# Reading a nanobody interface with a bacterial YdhG-like protein

The starting design is a nanobody (VHH) that rests all three of its binding loops, the CDRs, against a bacterial YdhG-like domain-containing protein. Nothing here is measured: structures and binding outcomes alike are computational predictions.

Target sequence: MAAPKTQQTDEDPQALIDGIGDERKRDDADRLLRLMAEATGEPPKRWGPTMIGFGSFHYRYASGHEGDTMKVGFAPRKTALTLYGLQGHARSAELLSGLGKHTLGKGCVYIKRLDDVDTDVLRELIAHAHAEAEGSLDSHA

Starting design: QLQLVESGGGLVQAGGSMRLSCAASRNKRFLYAGWHRQAPGKQRELVAKIKFKSTDYADSVKGRFTISRDNTKNTVYLQMNSLKVEDTAVYYCAARDIYTMKDYWGQGTQVTVSS

Residues are numbered sequentially along each chain, not by an antibody scheme. The binder sits across a target helix carrying R31, L33, R34, A37 and E38. Binder residues L31, F52 and I98 lie against this helix, and K51 forms a salt bridge with its E38. The binder's K28 reaches target Q14, D18 and R34, while its Y99 and M101 cover the target loop from G41 to P44.

Each design is made from, and compared with, the best one so far, called the template. Swaps always refer to the binder.

## Design 1: R29→K

R29, in CDR1, only grazes target R34. Does R29→K impair binding?

Prediction: No; binding is left intact, and the template stays. K29 hydrogen-bonds to target Q14, forms a salt bridge with D30 and lies against the like-charged R34. Binder L31 and Y99 also gain contacts, but K28 loses its hold on target Q14, D18 and R34, so gains and losses may cancel.

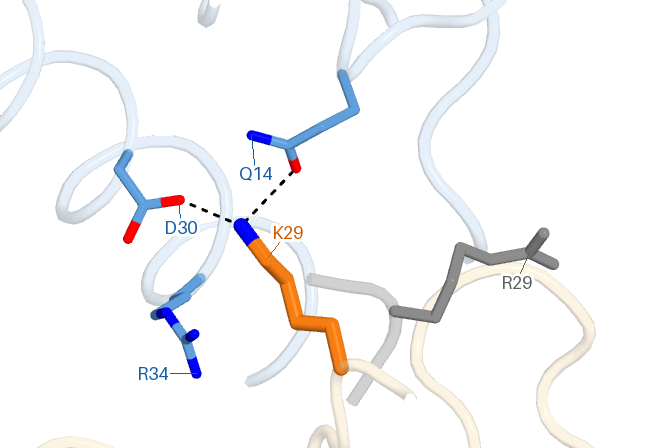
R29→K beside target Q14, D30 and R34, with the old side chain gray, the new one orange and target residues blue. The close-ups each come from a single predicted structure, whose polar contacts are dashed; some don't hold up in repeat predictions, and the text doesn't count them.

## Design 2: L31→D

L31, in CDR1, rests against target R34 and E38. Can you tell whether L31→D affects binding?

Prediction: It seems to: binding weakens sharply, and the swap is dropped. No reliable pose emerges. Aspartate probably gives up leucine's nonpolar packing while bringing a negative charge near target E38.

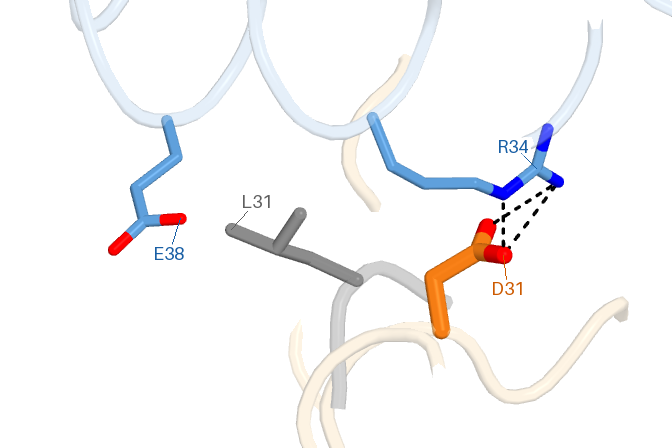
L31→D with target R34 and E38.

## Design 3: R29→K/L31→F/Y99→W

In CDR1, R29 brushes target R34, and L31 meets R34 and E38. In CDR3, Y99 lies against target P13 and P44 and hydrogen-bonds to D12 and the Q14 backbone. With R29→K/L31→F/Y99→W, would you expect a stronger or weaker binder?

Prediction: Much weaker, with no dependable pose, so the template stands. Since R29→K alone is tolerated, suspicion falls on the larger rings at 31 and 99, though their effects cannot be separated.

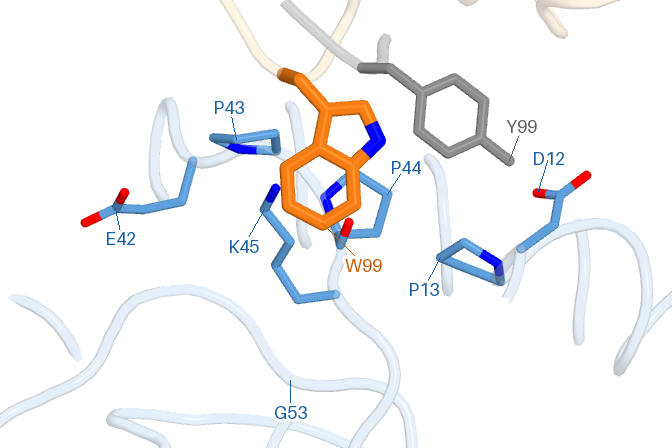
Y99→W overlaid on the template's pose, near target D12, P13 and P44.

## Design 4: L31→Y

Here an aromatic ring alone replaces the CDR1 leucine beside target R34 and E38. Does L31→Y impair binding?

Prediction: Yes, binding is impaired, and leucine stays. The binder's placement is uncertain, but a long, rigid ring may fit this stretch of helix less well than a compact, branched chain.

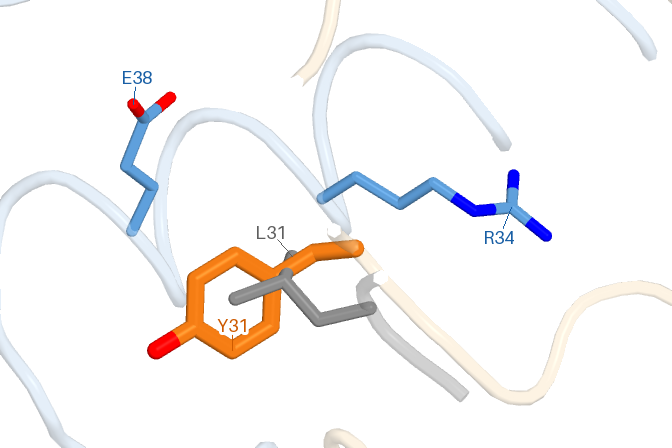
L31→Y next to target R34 and E38.

## Design 5: F52→E

F52, in CDR2, leans on target R31. Does F52→E affect how the binder binds?

Prediction: It doesn't appear to, and the template keeps phenylalanine. E52 still lies against target R31 and adds a salt bridge to it. The charge pair may simply repay the loss of the ring.

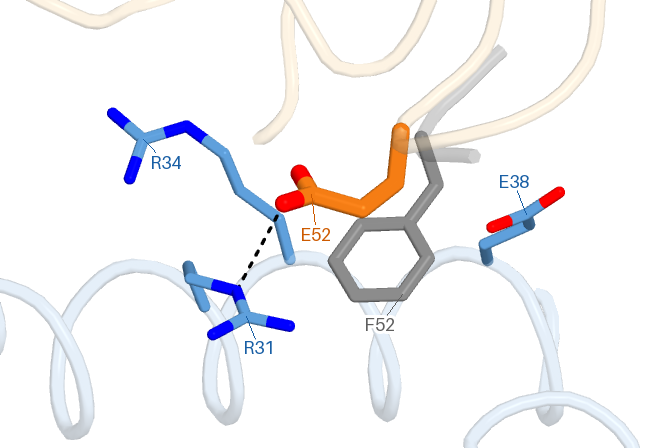
F52→E with target R31, R34 and E38, the old binder overlaid on the new pose.

## Design 6: M101→D

M101, in CDR3, spreads over target A37, G41, E42 and P43. If M101→D were made, would you expect stronger or weaker binding?

Prediction: Far weaker, so methionine stays. The complex has no trustworthy pose. Aspartate is probably too short and polar to cover the loop, and target E42 may repel it.

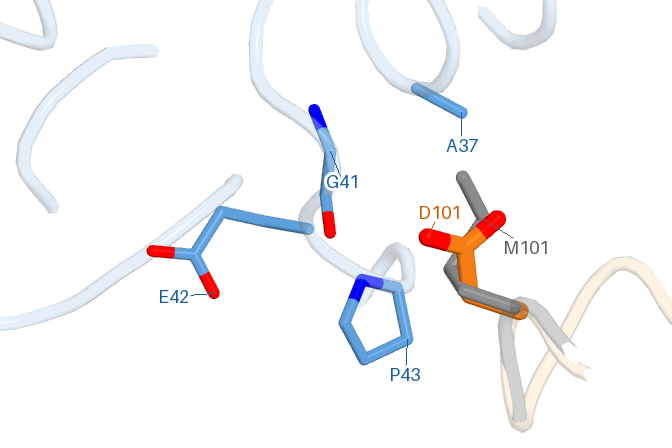
M101→D on the template's pose, with target A37, G41, E42 and P43.

## Design 7: L31→K

Binder L31 touches both a positive target residue, R34, and a negative one, E38. Does L31→K impair binding?

Prediction: Yes, severely, and the swap is discarded. No clear pose is found. Lysine could in principle pair with target E38, but with either charge faring badly here, the site likely favors nonpolar packing against the carbon stems of R34 and E38.

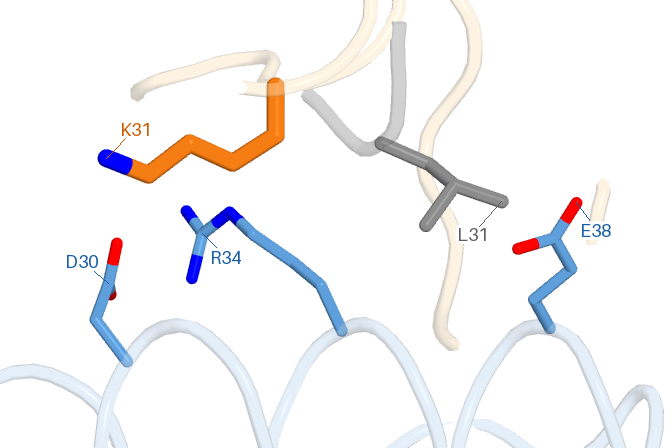
L31→K on the template's pose, with target D30, R34 and E38.

## Design 8: I98→R

I98, in CDR3, nestles against target L33, R34 and A37. Can you tell whether I98→R affects binding?

Prediction: It seems to: binding weakens greatly, and isoleucine is retained. The binder cannot be placed with confidence. Arginine plausibly brings too much length and charge to a largely nonpolar patch bordered by target R34.

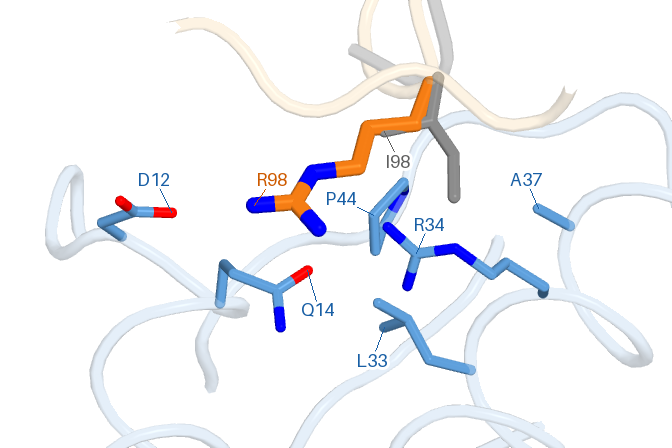
I98→R on the template's pose, near target L33, R34 and A37.

## Design 9: R29→K/A33→M/S54→T

R29 skims target R34, while A33 in CDR1 and S54 in CDR2 make no lasting contact with the target. Would you expect R29→K/A33→M/S54→T to give a stronger or weaker binder?

Prediction: Much stronger, and this becomes the template. The pose shifts. T54 hydrogen-bonds to target E38, including through backbone, while M33 has no steady target contact. K29 engages target Q14, D30 and R34 as in design 1, and binder K28 again lets go. Binder L31 gains target A37, and F52 gains target R34 and L35.

R29→K alone changes little, so the gain probably needs one or both of the other swaps. The bonds to E38 are an appealing explanation, but M33 could help indirectly by shaping the loops.

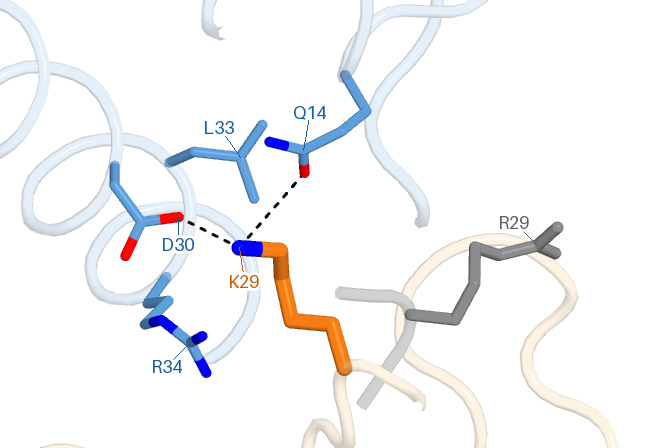
R29→K with target Q14, D30, L33 and R34.

## Design 10: Y99→F

In the new template, Y99 of CDR3 lies against target P13, Q14 and P44 and hydrogen-bonds to Q14. Does Y99→F impair binding?

Prediction: No, it improves binding, and F99 joins the template. The ring keeps the same packing partners without the hydrogen bond, and binder K73 now sits near the like-charged target R34. The proline-lined site seems to value the ring, whereas tyrosine's hydroxyl may cost more to strip of water than it earns.

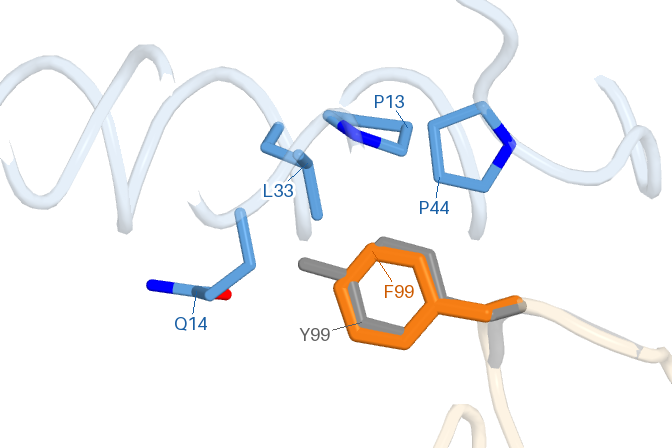
Y99→F among target P13, Q14, L33 and P44.

## Design 11: M101→N

M101 of CDR3 now rests on target E42 and P43. Does M101→N affect binding?

Prediction: It seems to: binding falls steeply, with no settled pose, and methionine stays. Asparagine is neutral, so charge alone is unlikely to explain the earlier aspartate result. Both swaps remove a long nonpolar chain that this loop appears to need.

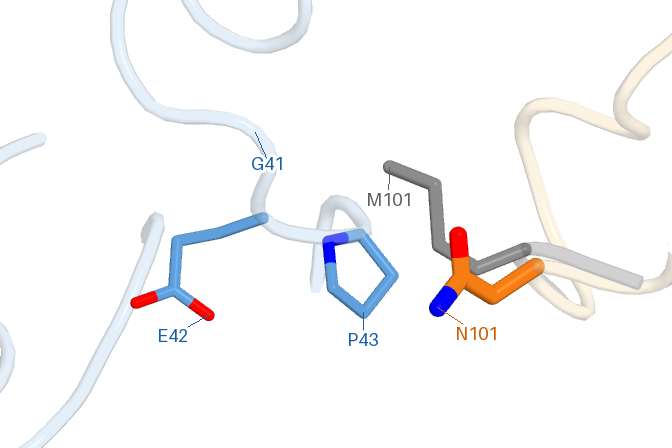
M101→N on the template's pose, with target G41, E42 and P43.

## Design 12: K29→H

K29, in CDR1, hydrogen-bonds to target Q14, pairs with D30 and lies along R34. If K29→H were made, would you expect stronger or weaker binding?

Prediction: Far weaker, so lysine is kept. No convincing pose results. Histidine is shorter than lysine or arginine and mostly uncharged, so it may lack the reach and charge that suit the area around target D30.

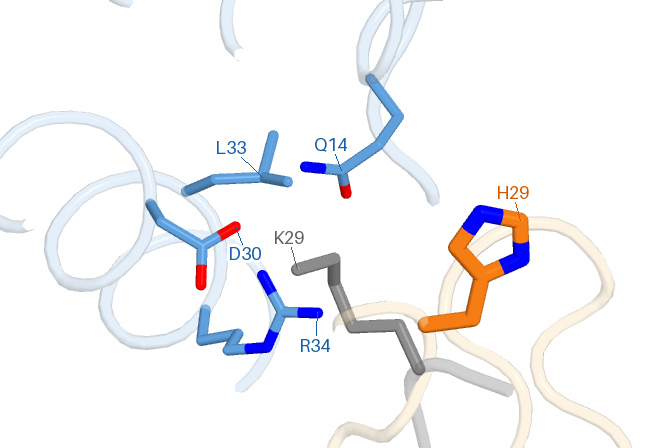
K29→H with target Q14, D30, L33 and R34.

## Design 13: K53→I

In the template, K53 of CDR2 touches target L35 and T119, hydrogen-bonds to T119 and forms a salt bridge with D120. It also has a backbone hydrogen bond to target E38. Does K53→I impair binding?

Prediction: No, binding improves, and I53 is carried forward. It keeps the packing against target L35 and T119 and the backbone bond to E38, and adds contact with R123. Snug nonpolar packing apparently outweighs the lost polar bonds, perhaps helped by removing a positive charge near R123.

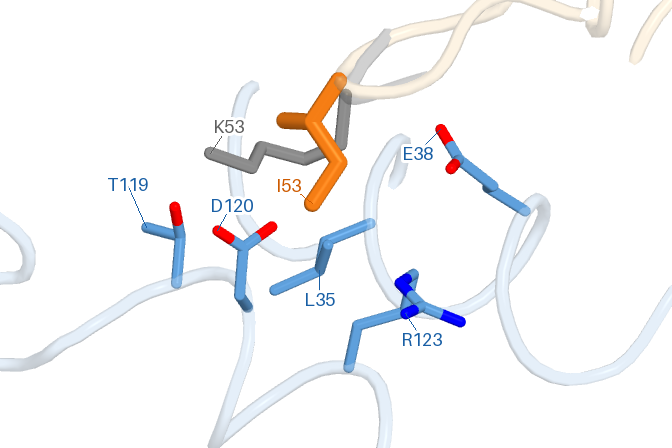
K53→I with target L35, E38, T119, D120 and R123.

## Design 14: F30→G/I53→V/F99→W

F30, in CDR1, hardly meets target R34. I53 sits against target L35, T119 and R123 with a backbone bond to E38, and F99 against target P13, Q14 and P44. Can you tell whether F30→G/I53→V/F99→W affects binding?

Prediction: It seems to: binding weakens drastically, no firm pose emerges, and none of the swaps is kept. Glycine may loosen CDR1, valine may underfill its site, and tryptophan may crowd the prolines. Tryptophan at 99 also appears in design 3, but never alone, so the blame stays unassigned.

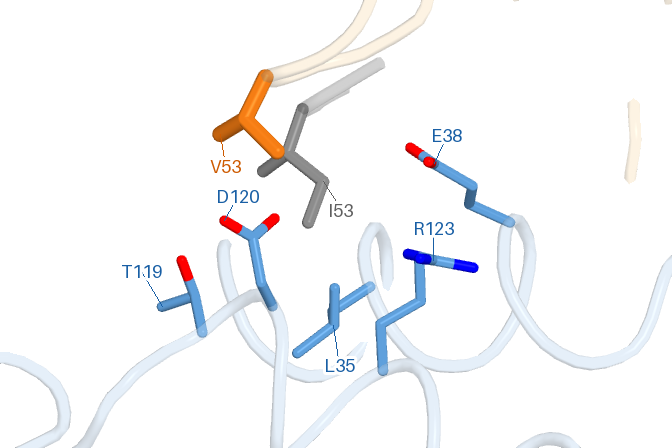
I53→V on the template's pose, with target L35, E38, T119, D120 and R123.

## Design 15: I98→F

I98 of CDR3 now lies against target A37. Would you expect I98→F to give a stronger or weaker binder?

Prediction: Much weaker, with no reliable placement, so isoleucine stays. Phenylalanine is nonpolar yet fares badly, as arginine does, which suggests that size and shape matter here.

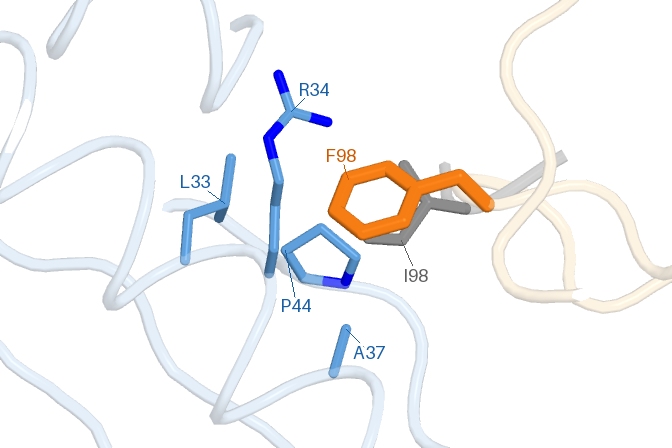
I98→F with target L33, R34, A37 and P44.

## The resulting design

The best overall is design 13, carrying R29→K/A33→M/K53→I/S54→T/Y99→F. It is predicted to bind far better than the start, with a confidently modelled interface.

Final sequence: QLQLVESGGGLVQAGGSMRLSCAASRNKKFLYMGWHRQAPGKQRELVAKIKFITTDYADSVKGRFTISRDNTKNTVYLQMNSLKVEDTAVYYCAARDIFTMKDYWGQGTQVTVSS

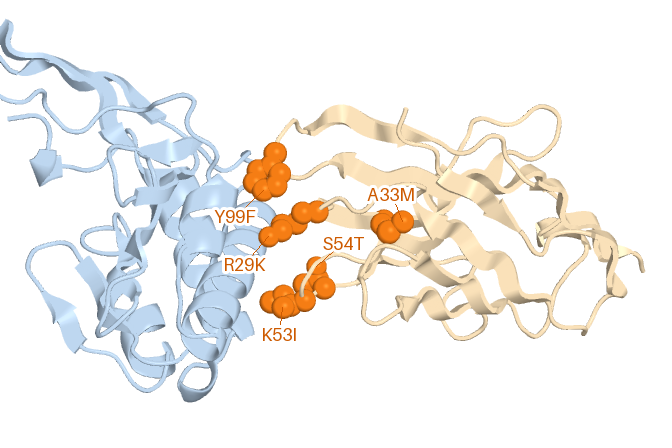
The whole final complex, with the target pale blue, the binder pale orange and side chains that differ from the start as orange spheres.

## What this target wants from a binder

The predictions favor closely fitted nonpolar side chains. Compact aliphatic residues at binder positions 31 and 98 meet target A37, and isoleucine at 53 lies against target L35, T119 and R123. Phenylalanine at 99 suits target P13 and P44, while a long, flexible methionine at 101 covers target E42 and P43. Binder F52 spans target R31, R34 and L35, although glutamate is tolerated there in the starting design.

Polar anchors frame this packing. Lysine at binder position 29 reaches target Q14 and D30, and CDR2 residues 52 to 54 hydrogen-bond to target E38. Binder K29, M33 and T54 are favored as a set, with their individual shares unresolved.

The predictions disfavor charged or aromatic side chains at 31, arginine or phenylalanine at 98, short polar ones at 101 and histidine at 29. Tryptophan at 99 is suspect, though only from combined swaps. A charged target neighbor is not reason enough to add the opposite charge, because much of this surface appears to reward fit more than charge pairing.